Reading the interface between a minibinder and RecX

A tyrosine set among lysines was the most distinctive residue of this site on the regulatory protein RecX from Eubacteriales. It offered a ring to pack against and a hydroxyl for hydrogen bonding on a largely helical, positively charged surface.

Target sequence: MKTITKISRQQNGERYNIFLDEVFFCGVTEDTLIRMNLKKGAKIDEEALKALEEEESKNRCFSYAIYLLGRQNYFEKVLVEKLKRKEYSEEDIQYTLEKLRYYNYLDDSRLTEAFVRDKKRFSKKGPRYIAEALRNKGVSQEQITKALEENYSTEEAYENCIGIAEKKLEYYKKKTDDLYQLKSKLYAFLAQRGFSSEVIKRTIEELTKDE

Starting minibinder, 94 residues: MKEKFEGLSDEEKIELAKKLLKEVAKSKDPFEIARVALDVLSVVVEAKKRNKKNEDFEVMFDDVLDQVESLIDKYFALQELSNFAEDLYILYLN

The predicted pose of the binder on its target:
């Protein structure tokens, strides 16, 4: 059983320092101060002390997550890995995720959609490349499939493949006269960029017909 | 590492850049990959500035950028370094 000997307001005014038996114990929010009726002279048992420590631990984890999200967007898996690396407990991380979802600070679906659009428009990568990159970021296959179906049509893939292939074909033509070698190099390049075999074959046939 | 590029033409610098990126990818070490990528980018960006009107050089430069993008997307997704490397990559592209 310990006694609250001092409660002092932190510089920012949103949190309070709690001192037990004249020793600093932890910071708490004003809401916690009111909810638990923490006052100078109050006695706190071990159960209440443990509850305060657990609540403060959760609040620190959530605050760090909010700090990270103020700097950039994160896929949920990537954010969880950063929190684990900071050695937050599984309980604190789960609490943080539930709270972040409640406030709509996490939206893997929206972030996946944006990733597909950016790679399609600016890098002109094929759907297979985009899917693999999203898998590496922890996005579920279901979300990947949906995002590609909604945001990257086969017609757009063909258009991107044609555009990339035209520039590369003109470069290769300056290096070789062998049509078979030219088609082989072009195929390999387009496959590496993540276009499907069907789209690639159609693209090469269109660009190398003698018309 | 910039010393390896001394005496090379701008086209030879692009080819060396591709080789160095392919070699460092074998290490699968994000820190090593980031270091090599930054050095390579600094050299090839300067080479591109000298060759702005050369369409063939633009293709060769794009190949290096594609290779760097692929390494970032593949090896940097899981580590604190991935955020750092992505920021640096974007800085050189913008």
């Amino acid at each position: 059983m310990k006694t609250i000997t001092k409660i002092s307001r932190q510089q920012n005014g949103e949190r309070y320092n709690i001192f037990l038996d004249e020793v600093f114990f932890c910071g708490v929010t004003e809401d916690t101060l009111i909810r638990m009726n923490l006052k100078k002279g109050a006695k706190i048992d071990e159960e209440a002390l443990k509850a305060l420590e657990e609540e403060e631990s959760k609040n620190r984890c959530f605050s760090y997550a909010i700090y990270l999200l103020g700097r950039q967007n994160y896929f949920e898996k990537v954010l969880v890995e950063k929190l684990k690396r900071k050695e937050y407990s599984e309980e604190d991380i789960q609490y943080t995720l539930e709270k972040l979802r409640y406030y709509n600070y996490l939206d893997d679906s929206r972030l996946t959609e944006a990733f597909v659009r950016d790679k399609k428009r600016f890098s002109k990568k094929g759907p297979r490349y985009i899917a693999e990159a999203l898998r590496n970021k922890g996005v579920s296959q279901e979300q990947i499939t949906k995002a590609l179906e909604e945001n990257y049509s086969t017609e757009e893939a063909y258009e991107n493949c044609i555009g990339i292939a035209e520039k590369k074909l003109e470069y290769y033509k300056k290096k070789t006269d062998d049509l078979y070698q030219l088609k082989s190099k072009l195929y390999a390049f387009l496959a590496q960029r993540g276009f499907s075999s069907e789209v690639i074959k159609r693209t090469i046939e269109e660009l190398t017909k003698d018309e | 590492m910039k010393e390896k590029f001394e005496g090379l033409s701008d086209e030879e610098k692009i080819e060396l850049a591709k080789k160095l990126l392919k070699e460092v990818a074998k290490s699968k070490d994000p820190f090593e990959i980031a270091r090599v990528a930054l050095d390579v980018l600094s050299v090839v960006v300067e080479a591109k500035k000298r060759n702005k009107k050369n369409e063939d050089f633009e293709v060769m430069f794009d190949d290096v950028l594609d290779q760097v993008e692929s390494l970032i997307d593949k090896y940097f997704a899981l580590q604190e370094l991935s955020n750092f490397a992505e920021d640096l990559y974007i800085l050189y592209l913008n």

All structures and shifts in binding described here came from computation, with nothing measured at the bench.

In the starting design, binder helix 3 laid a row of acidic side chains, from Asp56 to Asp73, along the target's lysines and Arg193, with Asp73 also meeting that tyrosine, Tyr129. The following loop and helix 4 of the binder reached toward target Asn136, Arg85 and Gln72. Each round mutated the current lead, meaning the best binder up to that point.

1. L20F/A77D scored about level with the starting design and was not kept. Binder position 20, in helix 1, had no stable contact with RecX as either residue. In the loop, Ala77 had rested against target Asn136, whereas Asp77 formed a salt bridge with Arg85. The binder shifted and its Leu78 met target Tyr74, for no net predicted gain.

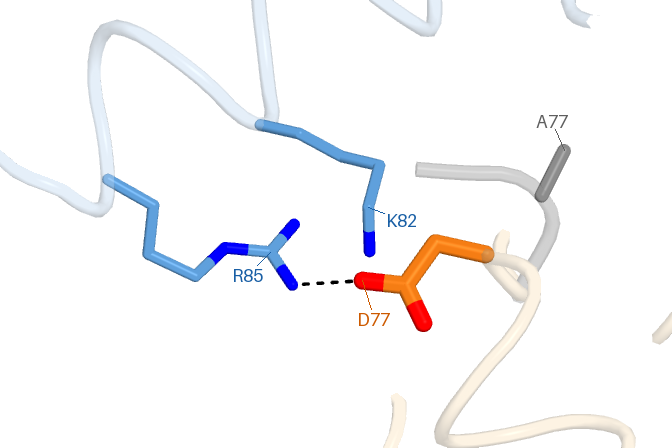
A77D with the old binder laid onto the new pose, showing the old side chain in gray, the new one in orange, and target Lys82 and Arg85 in blue. Here and below, any dashes link polar atoms that lie close in one sampled model; the text goes by what most predictions agree on, which may be fewer bonds.

2. A77T on its own left predicted binding essentially unchanged. The small, branched threonine lay against target Val78 in place of alanine's contact with Asn136. This loop position seemed able to trade partners at little cost, and the starting design remained the current lead.

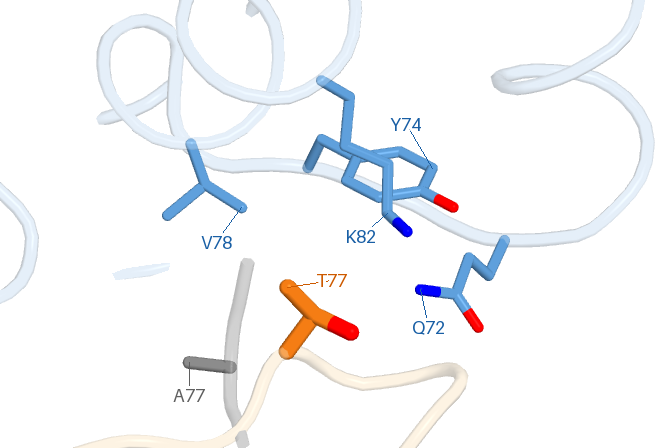
A77T with target Gln72, Tyr74, Val78 and Lys82, the old binder overlaid on the new pose.

3. D63R was predicted to bind far worse. Asp63 in binder helix 3 had paired with target Lys168, and the variant could not be placed on RecX with confidence. Turning an acid into a long, positive side chain beside a lysine probably replaced attraction with repulsion.

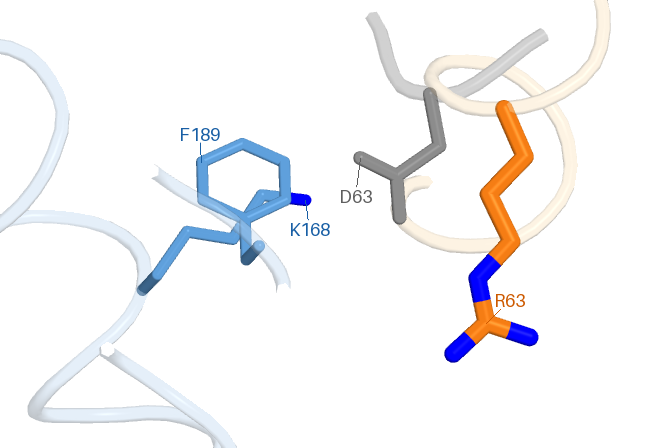
D63R with target Lys168 and Phe189.

4. With N83T, predicted affinity stayed about the same, so the current lead did too. Asn83 in binder helix 4 had hydrogen bonded to target Gln72, while threonine found no lasting partner. That bond apparently contributed little.

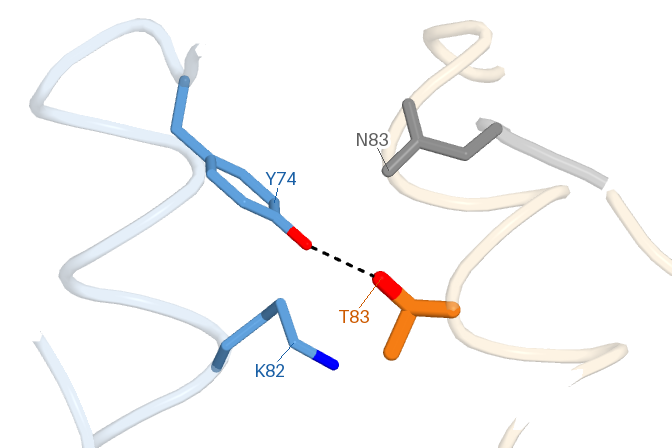
N83T with target Tyr74 and Lys82, the old binder overlaid on the new pose.

5. N54D/F76S scored above the starting design and became the current lead. Neither binder loop residue had held a stable target contact, and Asp54 still had none. Ser76, however, sat against target Val78 and hydrogen bonded to Glu81. Elsewhere, binder Glu58 gained a salt bridge to target Lys167, and binder Gln79 and Glu80 gained hydrogen bonds to the target's Asn73 backbone and Tyr74, respectively. Removing the bulky ring may have let the loop settle, but neither mutation was tested alone.

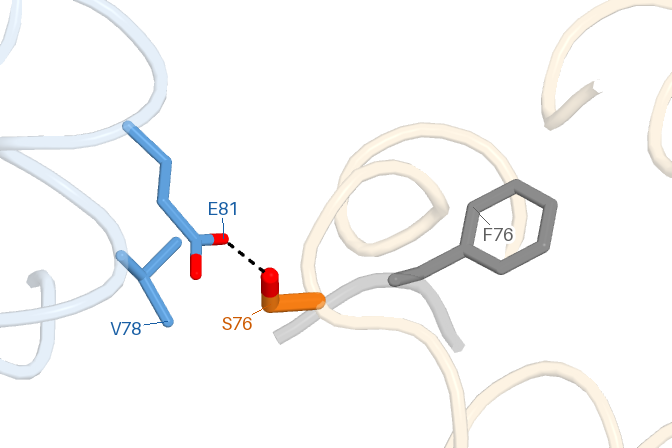
F76S with target Val78 and Glu81, the old binder overlaid on the new pose.

6. K19I/Q79E made no real difference to predicted binding and was set aside. Position 19 in binder helix 1 stayed out of contact. In helix 4, Gln79 had engaged the target's Asn73 backbone and Tyr74, while Glu79 bonded to target Gln72 and paired with Lys137. Binder Glu80 lost its bond to Tyr74, so gains and losses may have cancelled.

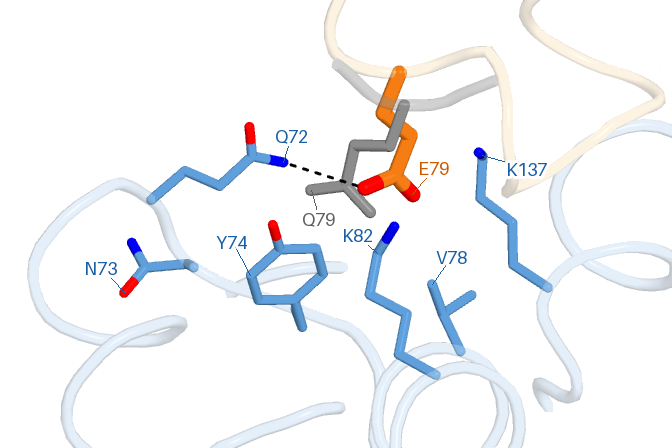
Q79E among target Gln72, Asn73, Tyr74 and Lys137.

7. After E69D, predicted binding was far weaker. Glu69 in binder helix 3 had bridged target Lys119 and Lys125 and hydrogen bonded to Ser123. Aspartate, one methylene shorter, kept only Lys119, and the hydrogen bonds from binder Gln79 and Glu80 disappeared as well. Preserving the charge was evidently not enough, though the contacts alone did not establish what caused the drop.

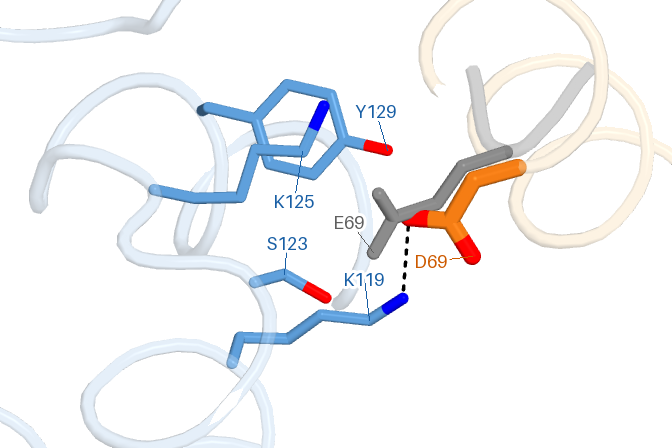
E69D with target Lys119, Ser123, Lys125 and Tyr129.

8. E58R/Q79S scored below the current lead. In binder helix 3, Arg58 put a positive charge beside target Lys167, where glutamate had made a salt bridge, and binder Asp62 lost its own bridge to that lysine. Ser79 only grazed target Gln72, giving up Asn73 and Tyr74, and binder Glu80 also let go of Tyr74. Repulsion was a plausible cause, but its share could not be separated from the serine's.

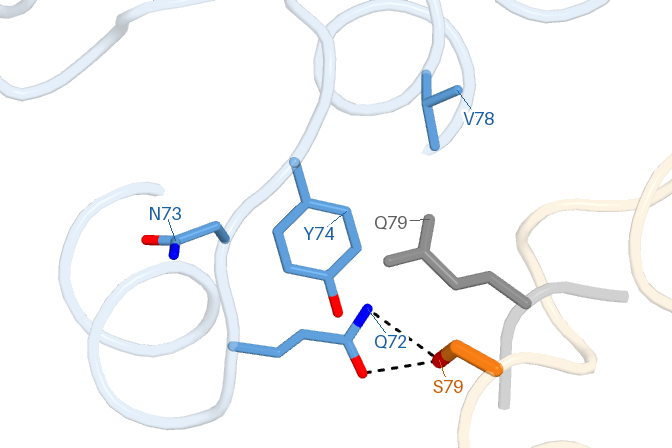
Q79S with target Gln72, Asn73, Tyr74 and Val78.

9. D73S was predicted to diminish binding sharply. Asp73, late in binder helix 3, had paired with target Lys119, hydrogen bonded to Tyr129, and nestled against that ring and Ala133. No reliable pose emerged with serine, whose short, neutral side chain presumably could not serve both the lysine and the tyrosine.

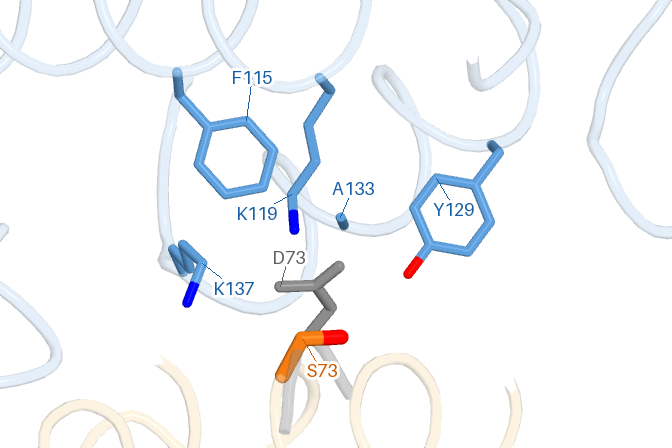
D73S laid onto the earlier design's pose, with target Phe115, Lys119, Tyr129, Ala133 and Lys137.

10. S76M scored on a par with the current lead, and serine stayed. The methionine in the binder loop gave up the hydrogen bond to target Glu81 and lay along Lys77 and Val78, while binder Gln79 also met Val78. The serine's bond therefore looked replaceable, perhaps by the extra packing.

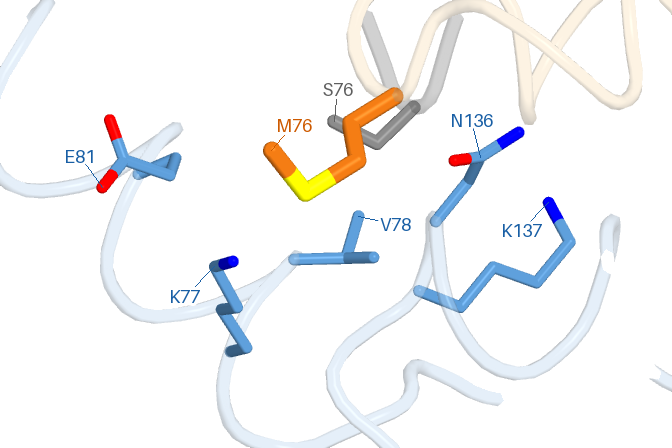
S76M near target Lys77, Val78 and Glu81.

11. For I72G, predicted affinity was higher, and the mutation was carried forward. Ile72 in binder helix 3 had only brushed target Lys137, and glycine made no stable contact. Along the same helix, Asp62 switched from target Lys167 to Arg193, Asp66 packed against Arg193, and Glu69 packed against target Lys119. Glycine usually destabilizes a helix, but losing the side chain may have let this one seat more favorably.

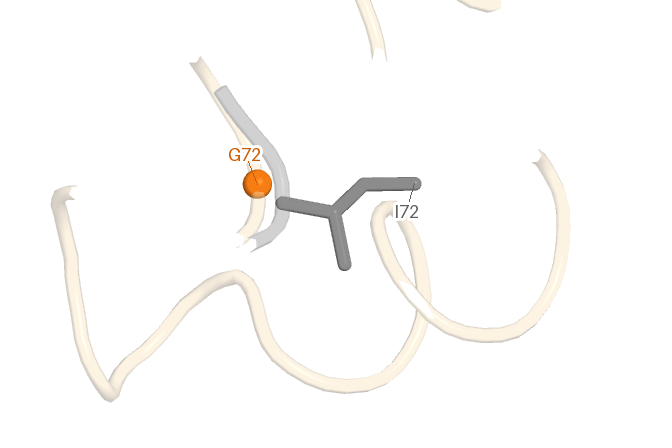
I72G, with no target residue near enough to be drawn.

12. F31D was predicted to boost binding and joined the current lead. Phe31 in binder helix 2 had lacked a steady partner, whereas Asp31 formed a salt bridge with target Arg85. Binder Asp73 also gained a bridge to target Lys137. A carboxylate probably suited this basic patch better than a hydrophobic ring had.

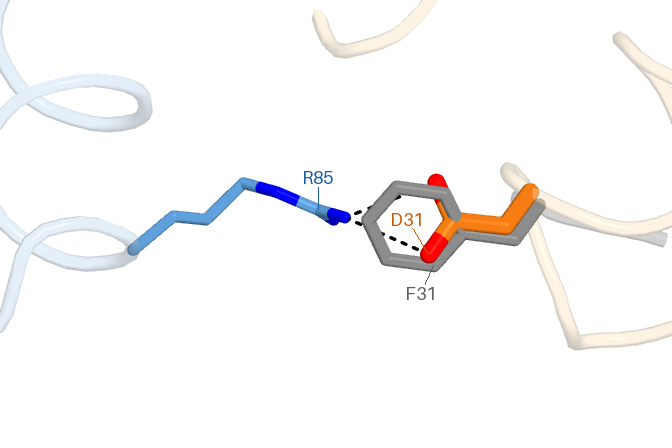
F31D with target Arg85.

13. S82N was predicted to bind worse. Both serine and asparagine at this position in binder helix 4 hydrogen bonded to target Lys119. The losses appeared in helix 3, where Glu69 no longer packed against target Lys125 or made its backbone hydrogen bond with Tyr129, and Asp73 lost a backbone bond with target Asn136. The larger amide may have nudged these neighbors out of place.

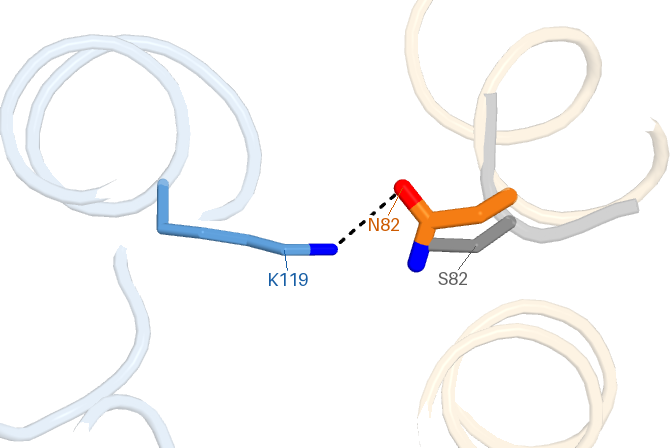
S82N with target Lys119.

14. M60L/N94T left predicted affinity roughly where it was and was not adopted. Leu60 in binder helix 3 covered target Tyr171 as methionine had, consistent with either hydrophobic side chain suiting the ring. At the binder's C terminus, Asn94 had skimmed target Arg121 and Phe122, while Thr94 rested on Phe122. Binder Gln79 gained packing, but Val59 and Glu86 each lost some.

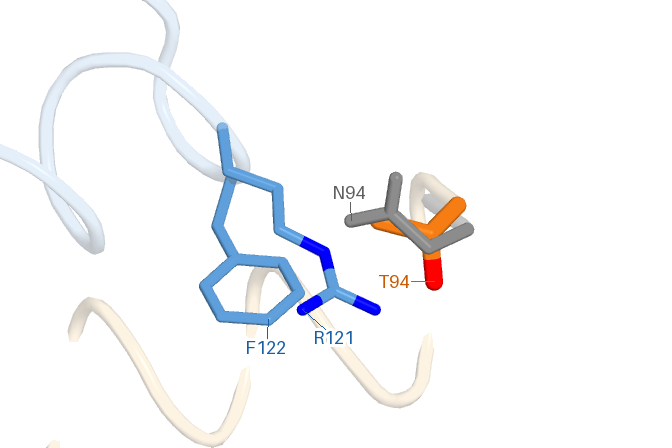
N94T with target Arg121 and Phe122.

15. S82Y/E86M scored far below the current lead. In binder helix 4, Ser82 had bonded to target Lys119, and Glu86 had paired with that lysine while lying against target Asp118 and Phe122. Neither replacement held a stable contact, and helix 3 lost some of its contacts with target Arg193 and Lys119. Together with S82N, this suggested little room at position 82, although the methionine could have contributed.

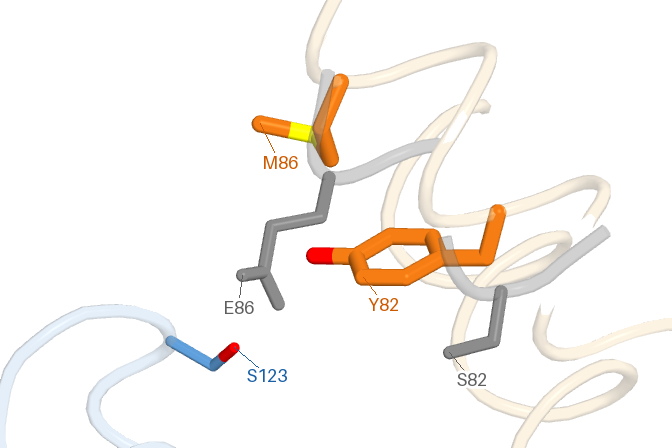
S82Y/E86M with target Ser123, the old binder overlaid on the new pose.

16. With E69L, predicted binding was about as strong as before, and glutamate was retained. Leu69 kept only the backbone hydrogen bond with target Tyr129, while binder Glu86 took over bonding to target Ser123 and moved away from the like charge of Asp118. Since leucine made no salt bridges, lost charge pairing alone could not explain E69D. Leucine and glutamate both favor helices and offer more aliphatic surface than aspartate, which may have mattered more.

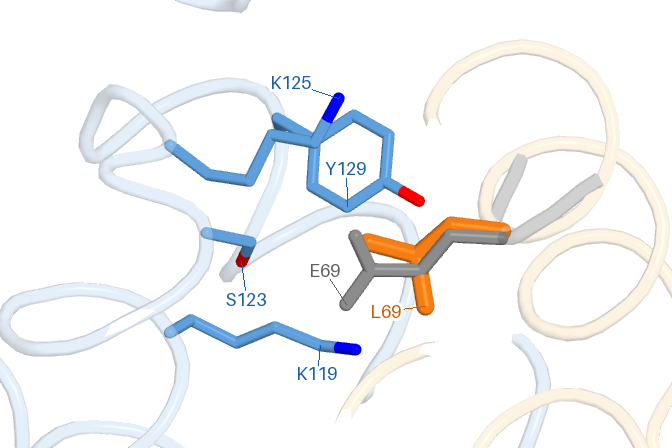
E69L with target Lys119, Ser123, Lys125 and Tyr129.

17. D62E/E86K produced no clear change in predicted affinity, so the current lead stood. The longer Glu62 in binder helix 3 reached target Lys167 as well as Arg193. Binder Lys86 exchanged the bridge to target Lys119 for one to Asp118 and still lay against Phe122, while binder Glu69 lost its packing with target Lys125. With opposite target charges nearby, position 86 seemed able to use either sign.

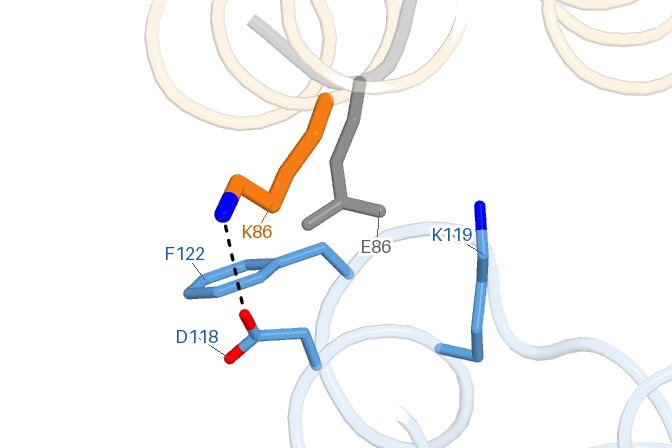
E86K with target Asp118, Lys119 and Phe122.

18. D66M gave much lower predicted affinity and was dropped. Asp66, midway along binder helix 3, had bridged target Lys125 and Arg193, whereas methionine found no lasting contact. The pose moved, and binder Val59, Met60 and Glu69 lost packing against target Lys167, Tyr171 and Lys119, respectively. An acid between the two basic residues probably helped hold the whole helix in register.

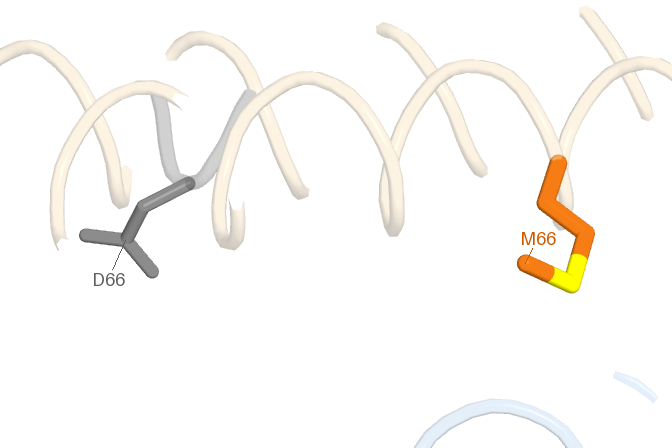
D66M with the old binder overlaid on the new pose and no target residue near enough to be drawn.

The best design in the series was the one from round 12, carrying F31D/N54D/I72G/F76S. It was predicted to bind far better than the starting design, and its interface was modelled with confidence.

Final sequence: MKEKFEGLSDEEKIELAKKLLKEVAKSKDPDEIARVALDVLSVVVEAKKRNKKDEDFEVMFDDVLDQVESLGDKYSALQELSNFAEDLYILYLN

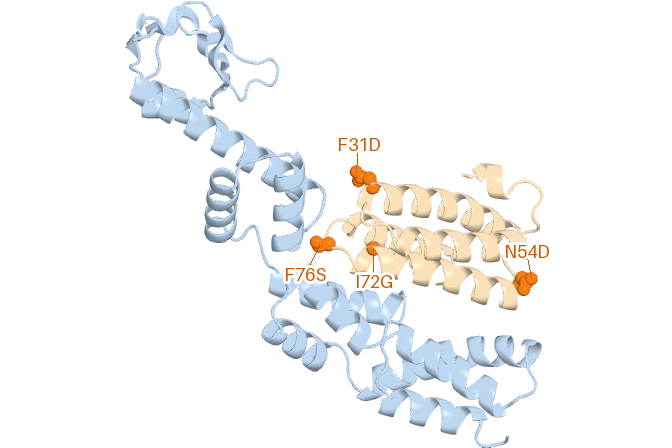
The whole final complex, with RecX in pale blue, the binder in pale orange and the side chains that differ from the start as orange spheres.

Overall, the predictions favored an acidic face on binder helix 3, matched to the basic surface of RecX. The clearest needs were Asp63 for target Lys168, Asp66 for target Lys125 and Arg193, and Asp73 for target Lys119, Tyr129 and Lys137. Binder Asp56, Glu58 and Asp62 extended that face, and hydrophobic side chains at 59 and 60 covered target Tyr171. Binder position 69 accepted glutamate or leucine, and glycine scored above isoleucine at 72.

Beyond that helix, the predictions favored an acid at binder position 31, facing target Arg85, and a small serine at 82, beside target Lys119. Serine and methionine served about equally at binder position 76, while 77, 83 and 86 allowed some variation. The changes to avoid were a positive charge at binder position 63 and probably 58, loss of the acid at 66 or 73, aspartate at 69, and larger side chains at 82.